# Shaping a minibinder against a DUF4065 protein

The target was a DUF4065 domain-containing protein from Gordonibacter urolithinfaciens, possibly one domain of it. Its site combined a helical stretch (P127, W128, R129, V131, D132 and H135) with loop residues including Q76, Y77, G93 and N126.

Target sequence: MLSMIRWSQERDHGKEDSMNRRYSAREVAHHIVDLCARESEPVSNLQLQKILYFVQQQYARETGGLLFDDSFEAWQYGPVQPGVYREYASLGGAKIRKVYGGSALASDATASCVVDSVTRRWRSQNPWRLVDATHVKGSPWDRTYRGGLGNHHVIDNAYFLDNAAV

Starting binder: MPPPSPPDRPRSEALERLLRALIREFAAARTPEARREIEEQFYEVLEPLPDLEVAFPLYDEFKAVEDAR

Structure prediction before any mutation:
Amino acid sequence: MLSMIRWSQERDHGKEDSMNRRYSAREVAHHIVDLCARESEPVSNLQLQKILYFVQQQYARETGGLLFDDSFEAWQYGPVQPGVYREYASLGGAKIRKVYGGSALASDATASCVVDSVTRRWRSQNPWRLVDATHVKGSPWDRTYRGGLGNHHVIDNAYFLDNAAV
Amino acid sequence: MPPPSPPDRPRSEALERLLRALIREFAAARTPEARREIEEQFYEVLEPLPDLEVAFPLYDEFKAVEDAR
């Protein structure tokens, strides 16, 4: 009885759904690709990887949590989520024109707002400027890559939660 | 005007030659304004290269010149 009542009262605070519902990196990537294709501003795999990284950074800054638990790796040309990378690798540098017609994020206003705003801000930039932007000193990528010593190492998700410099 | 490409040469070879020339001009540039203009041109030319196996080494060469300063 008491634990049920307490659990129900905690639910009535109305903030638990905004406290970092987790998705897969693939679900977020599909949302980005679908948005960009439908808005006639498709992105390449290179752009997608950097936008995913910027999304995770911005979501952590706004909410204190992670949008997805799937880890990035620190590659020479910036962060890469390996599962998402492999899905689009056959396209090389070409734009991804896939339309999925739906999104796991559709009913999550906080997640959708962050993803959409970051995507629209960065997709119009030169893709190689996105690569440069991920190389900022003190960033999760930089802390992991360490001038090549950490090439292909997993970026610790905790770095997204404590990296105020970016 | 670029020289005529042979019928079997891809357009990316012409872009690759331009990118290498821009790297050399960047290395020789003496003012921040000139370097910024060349950097902008470099990224604009690099962007349409669909073959990342070609684009990545050129990006590396550019960054190596930039870092040497």

The 69-residue binder met this site with its second and third helices. Below, numbers above 69 belong to the target, and lower ones to the binder unless stated. All structures and binding effects were computed, not measured, and may be mistaken. Each variant was built from and compared with the best design so far, called the working design.

## The contact helices and their surroundings

The first variant combined Y43R, E47K and F56W. Y43 had lain against W128 and R129 and hydrogen-bonded to N126 and D132, E47 had bonded to N126, and F56 had touched Y77 and W128. It underperformed in silico, with no reliable placement on the target. Two new positive charges near R129 may have been unwelcome.

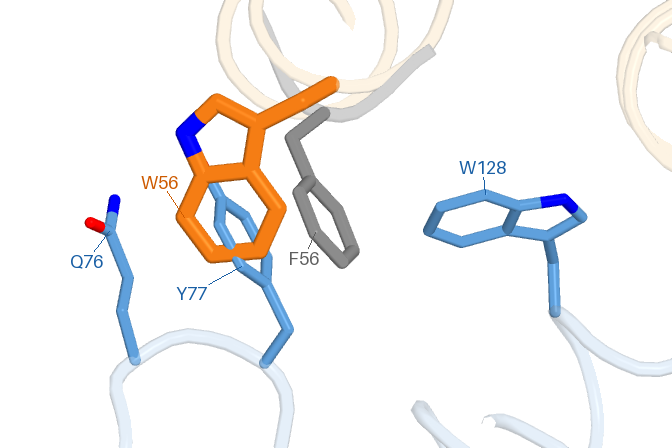
F56W overlaid on the earlier pose near Q76, Y77 and W128, with the old side chain gray, the new orange and target residues blue. Throughout, dashed lines are the polar contacts of just the one model drawn; the discussion ignores those that don't recur across predictions.

Next came L46M, D60H and K63E, replacing a contact with W128, hydrogen bonds to Q76 and Y77, and a salt bridge to D132, respectively. This set underperformed in silico. Its pose was uncertain, and E63 probably brought repulsion where lysine had attracted D132.

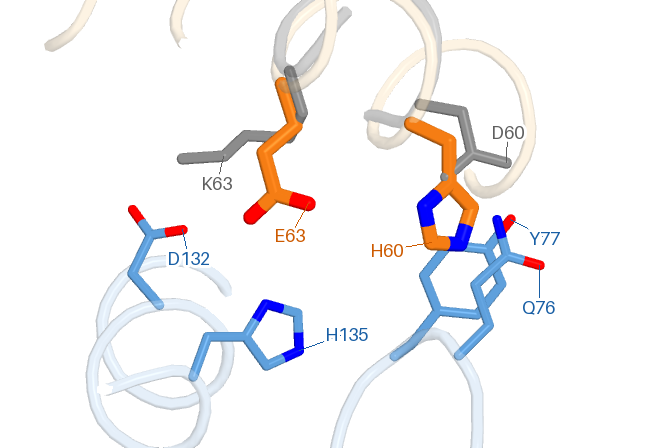
D60H and K63E overlaid on the earlier pose near Q76, Y77, D132 and H135.

M1G and L18E changed residues without lasting target contacts, while P50L changed a loop residue that grazed G93. The variant outperformed the start in silico by a wide margin and became the working design. L50 still only grazed G93 and the other two stayed clear, so contacts did not explain the gain.

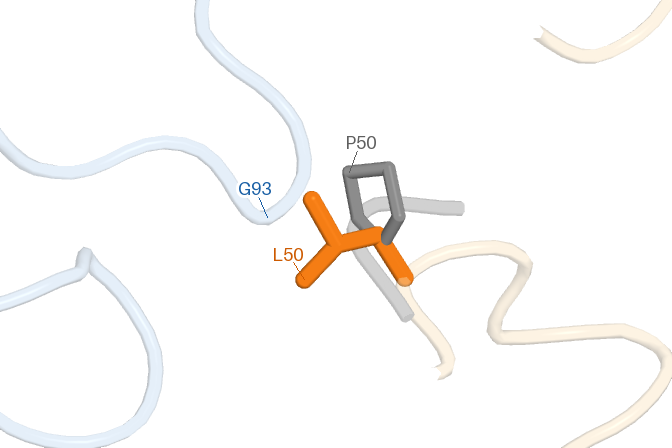
P50L beside G93.

P2I and L15D, both away from the target, accompanied F56Y at the Y77 and W128 contact. In silico, the result underperformed badly. Y56 kept both partners, so the cause may have lain elsewhere, perhaps in an aspartate destabilizing the first helix.

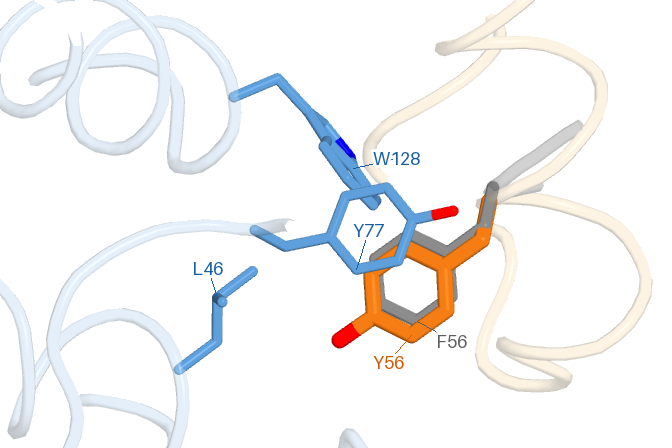
F56Y with the target's L46, Y77 and W128.

## Around N126, W128 and R129

E39Q, E47Q and F56V altered a salt bridge to R129, a hydrogen bond to N126 and the ring against Y77 and W128. This variant greatly underperformed in silico. No dependable pose emerged, and valine may have been too small to span the two target rings.

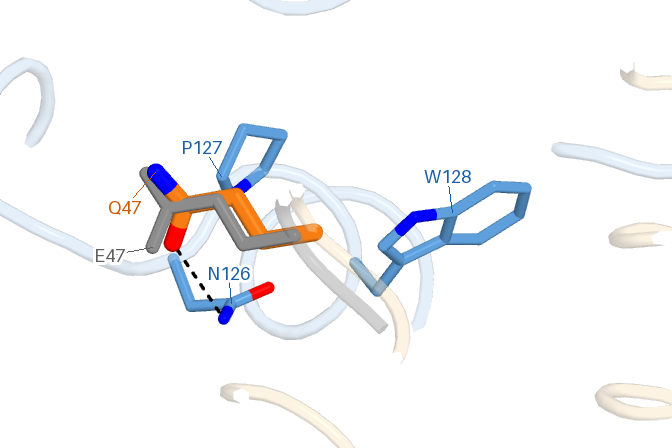
E47Q near N126, P127 and W128.

E39M again changed the partner of R129, alongside L46I at W128 and Y59S. Y59 had nestled against Y77, W128 and V131 while hydrogen-bonding to D132. The trio underperformed heavily in silico and could not be placed reliably. Serine has a hydroxyl, but probably lacked the reach and surface to replace tyrosine.

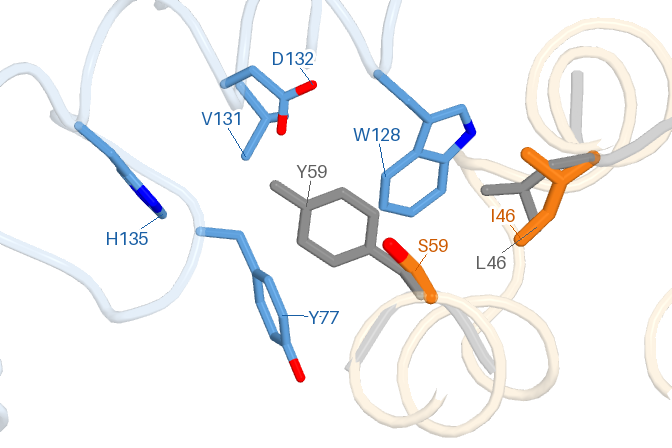
Y59S and L46I overlaid on the earlier pose near Y77, W128, V131 and D132.

L46V and F56M changed two neighbors of W128, and E47D shortened the side chain bonded to N126. Together they underperformed by far in silico. The pose was unresolved, though a smaller residue at 46 and no ring at 56 plausibly left W128 poorly covered.

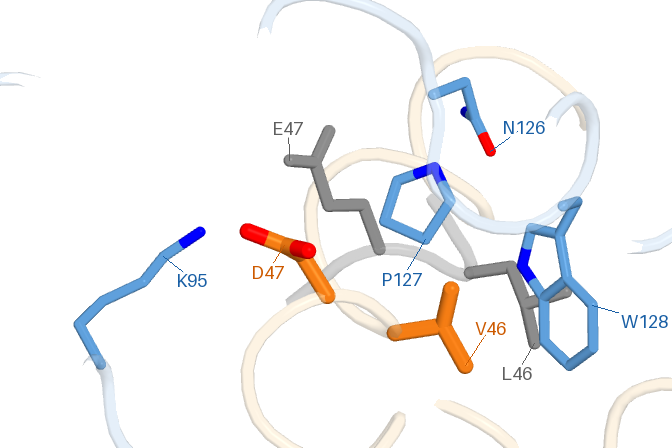
E47D and L46V near N126, P127 and W128.

E39K reversed a charge that had paired with R129 but also sat near the negative D132. With it came E47S, at the N126 and P127 contact, and P48E, which faced no target residue. The variant strongly outperformed the working design in silico and replaced it. K39 formed a salt bridge with D132, while S47 only brushed N126, P127 and W128, and E48 stayed clear. Turning repulsion from D132 into attraction was a plausible reason, although no swap was isolated.

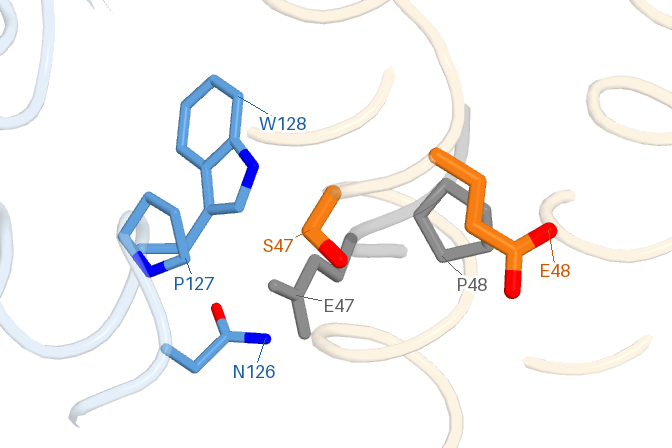
E47S and P48E near N126, P127 and W128.

Y43H, E44T and L52S followed. Y43 had bonded to N126 and D132 while lying along W128 and R129, E44 had skimmed N126, and L52 had rested on G93 and W128. The variant fell far behind, underperforming in silico. H43 kept the backbone hydrogen bond to N126 and its packing with W128 and R129, but lost D132, and S52 lost steady contact. A new bond from S47 to N126 apparently could not compensate.

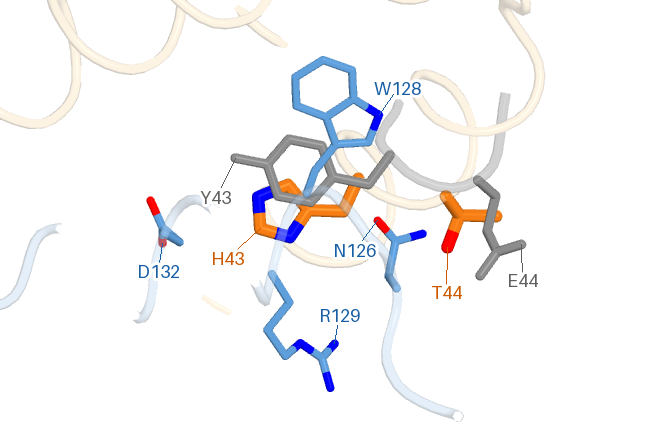
Y43H and E44T near N126, W128, R129 and D132.

## The Y77 side and the rim

L46A, A55M and F56I reshaped three residues touching W128, the last also touching Y77. They underperformed sharply in silico. A46 and M55 still met W128, but I56 reached only Y77. D60 lost its hold on Y77, while new contacts joined D60 to Q76 and Y59 to H135. The altered packing seemed to have shifted the third helix.

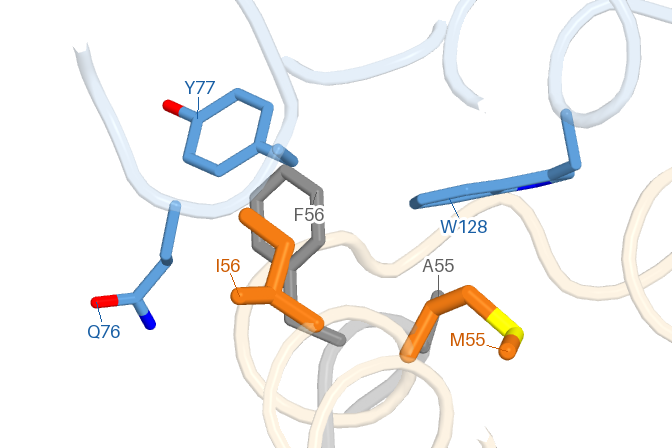
F56I and A55M near Q76, Y77 and W128.

S47L and L50I changed light contacts near P127 and G93, and D60R replaced the hydrogen-bond partner of Q76 and Y77. In silico, this variant underperformed severely, leaving no trustworthy pose. Long, positive arginine probably could not stand in for a short hydrogen-bond acceptor.

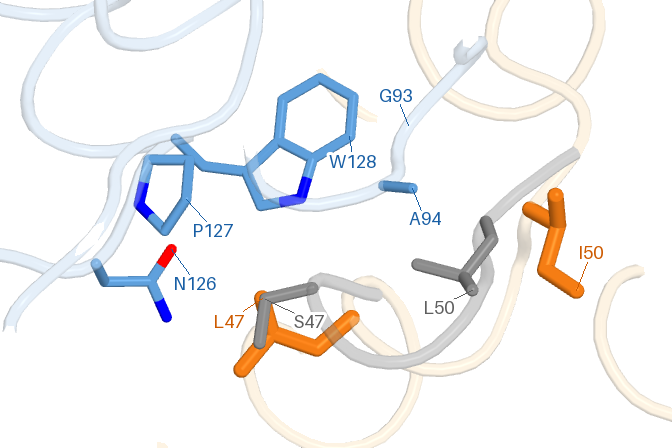
S47L and L50I near G93, N126, P127 and W128.

Y43P, F56Y and D60E touched the N126 and D132 bonds, the Y77 and W128 packing, and the Q76 and Y77 bonds, respectively. The combination underperformed greatly in silico, and its placement was uncertain. Proline likely disturbed the second helix besides removing a broad contact.

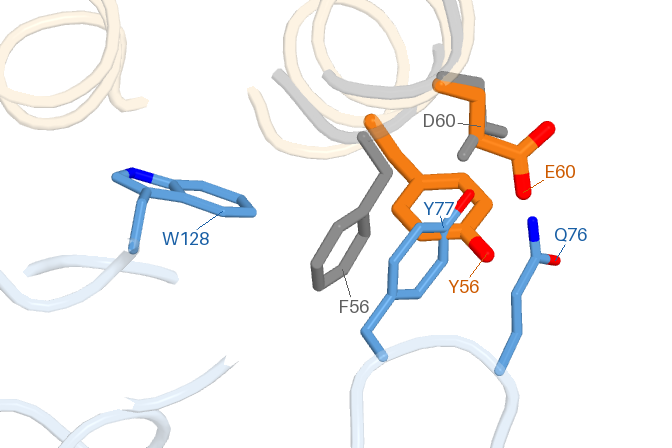
F56Y and D60E overlaid on the earlier pose near Q76, Y77 and W128.

F56Y, at the Y77 and W128 contact, was then paired with D8Q and I23L, both off the interface. This variant outperformed the working design in silico, and all three swaps were carried forward. Y56 retained both partners, while Q8 and L23 made no lasting contact. The source of the gain was unclear, but the earlier F56Y losses now looked more attributable to the accompanying swaps.

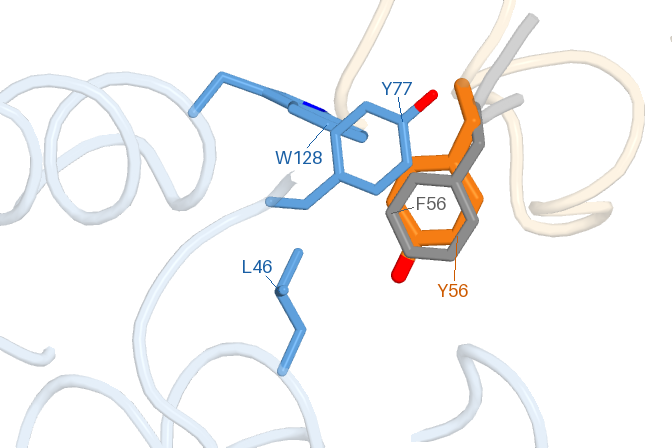
F56Y beside the target's L46, Y77 and W128.

## Outside the contact face

P2I, P4L and A14R changed residues in the opening loop and first helix, none in steady contact with the target. The variant roughly matched the working design in silico and was not kept. The new residues also stayed clear, consistent with the lack of effect.

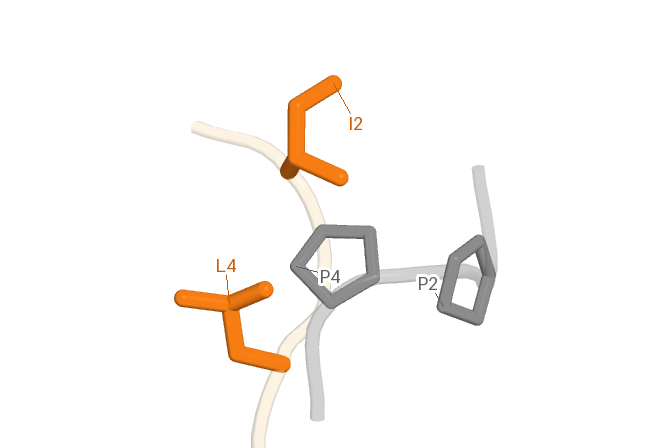
P2I and P4L, with the old binder overlaid on the new pose and no target residue nearby.

P7E, E53R and V65I likewise replaced residues without lasting target contacts. The set underperformed markedly in silico. The new residues made none either, yet the interface shifted. L50 gained the target's L46 and P127, and Y56 gained a backbone hydrogen bond to Y77, but L52 left G93, A55 left W128 and Y59 left V131. The two third-helix swaps may have changed how that helix sat.

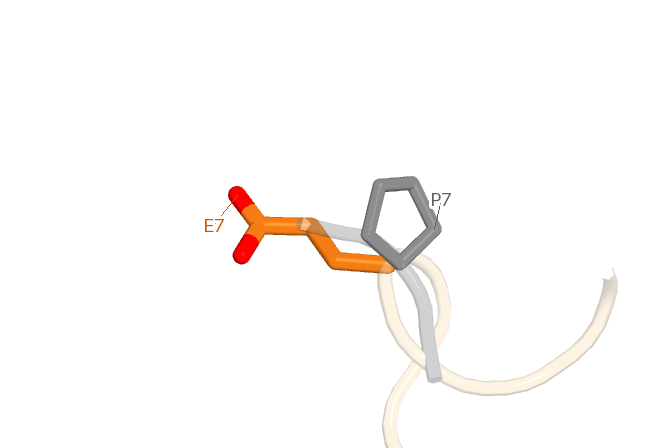
P7E, with the old binder overlaid on the new pose and no target residue nearby.

## Facing V131 and D132

E44P and L50F altered glancing contacts with N126 and G93, while Y59I replaced the ring that met Y77, W128, V131 and D132. A large drop followed, with the variant underperforming in silico and lacking a credible pose. Isoleucine could not hydrogen-bond to D132, and proline may have distorted the second helix.

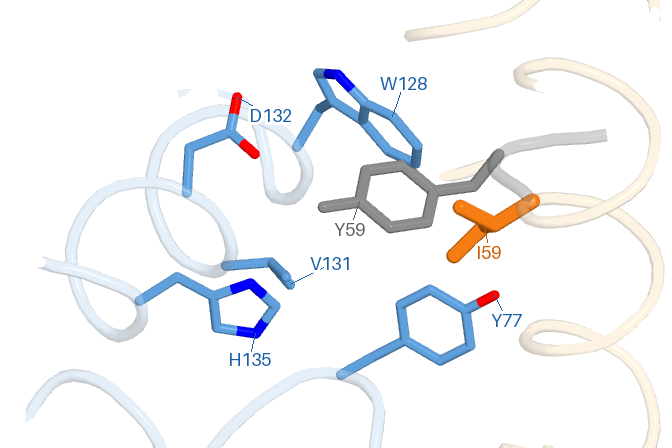
Y59I near Y77, W128, V131, D132 and H135.

Y59N changed that same ring, together with E44R near N126 and L52N at G93. These swaps also underperformed heavily in silico. With no reliable pose, one could only infer that asparagine, like serine and isoleucine, failed to supply tyrosine's combination of broad surface and distant hydroxyl.

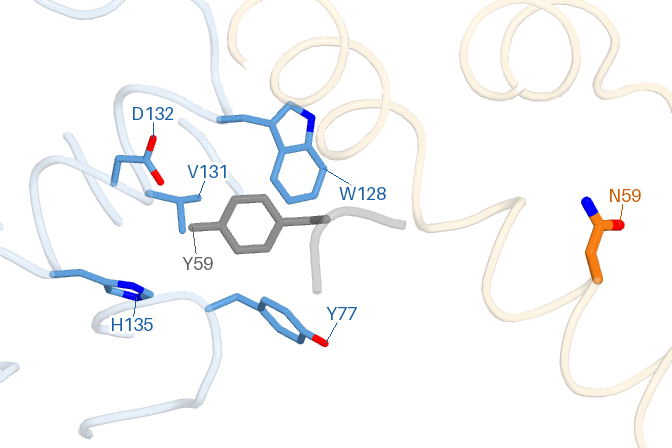
Y59N overlaid on the earlier pose near Y77, W128, V131 and D132.

S47T, Y56A and K63P changed the contact with P127, the ring against Y77 and W128, and a salt bridge to D132. The variant underperformed by a wide margin in silico, with no settled placement. Alanine probably left a gap, while proline removed a charge and may have bent the helix.

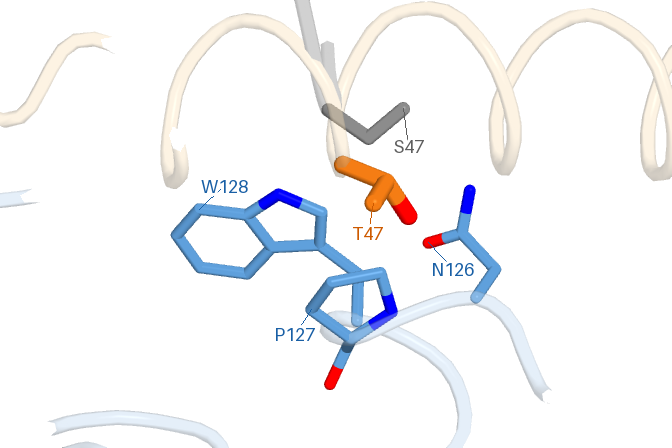
S47T overlaid on the earlier pose near N126, P127 and W128.

## What the target wants

The best design carried M1G, D8Q, L18E, I23L, E39K, E47S, P48E, P50L and F56Y. It far outperformed the start in silico, with a confidently predicted interface.

Final binder: GPPPSPPQRPRSEALERELRALLREFAAARTPEARREIKEQFYEVLSELLDLEVAYPLYDEFKAVEDAR

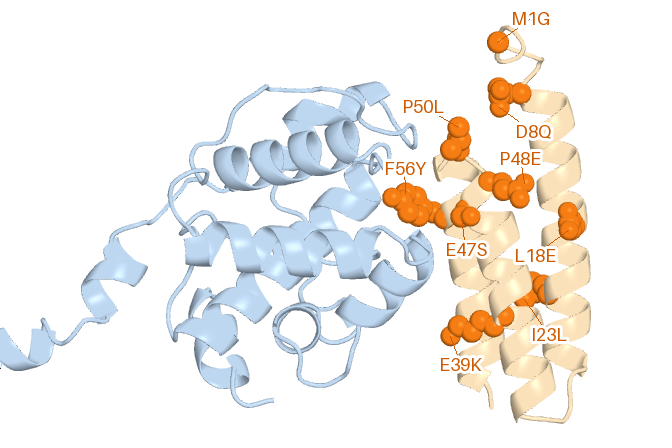
The final complex, with the target pale blue, the binder pale orange and side chains that differ from the start as orange spheres.

Because swaps came in groups, individual preferences remained inferences. The predictions favored surrounding the target's W128 with the binder's Y43, L46, A55, Y56 and Y59, keeping phenylalanine or tyrosine at 56 to reach Y77 as well. Tyrosines at 43 and 59 served twice, providing packing and hydrogen bonds to D132. Lysines at 39 and 63 complemented the charge of D132, and aspartate at 60 suited Q76 and Y77. At the rim, a small serine at 47 sufficed beside P127, and leucine at 52 covered G93.

The predictions disfavored variants that shrank the aromatic residues, put negative charge at 63, replaced D60 or introduced prolines into the contact helices. Swaps outside the contact face also needed care, since they accompanied large predicted changes in both directions.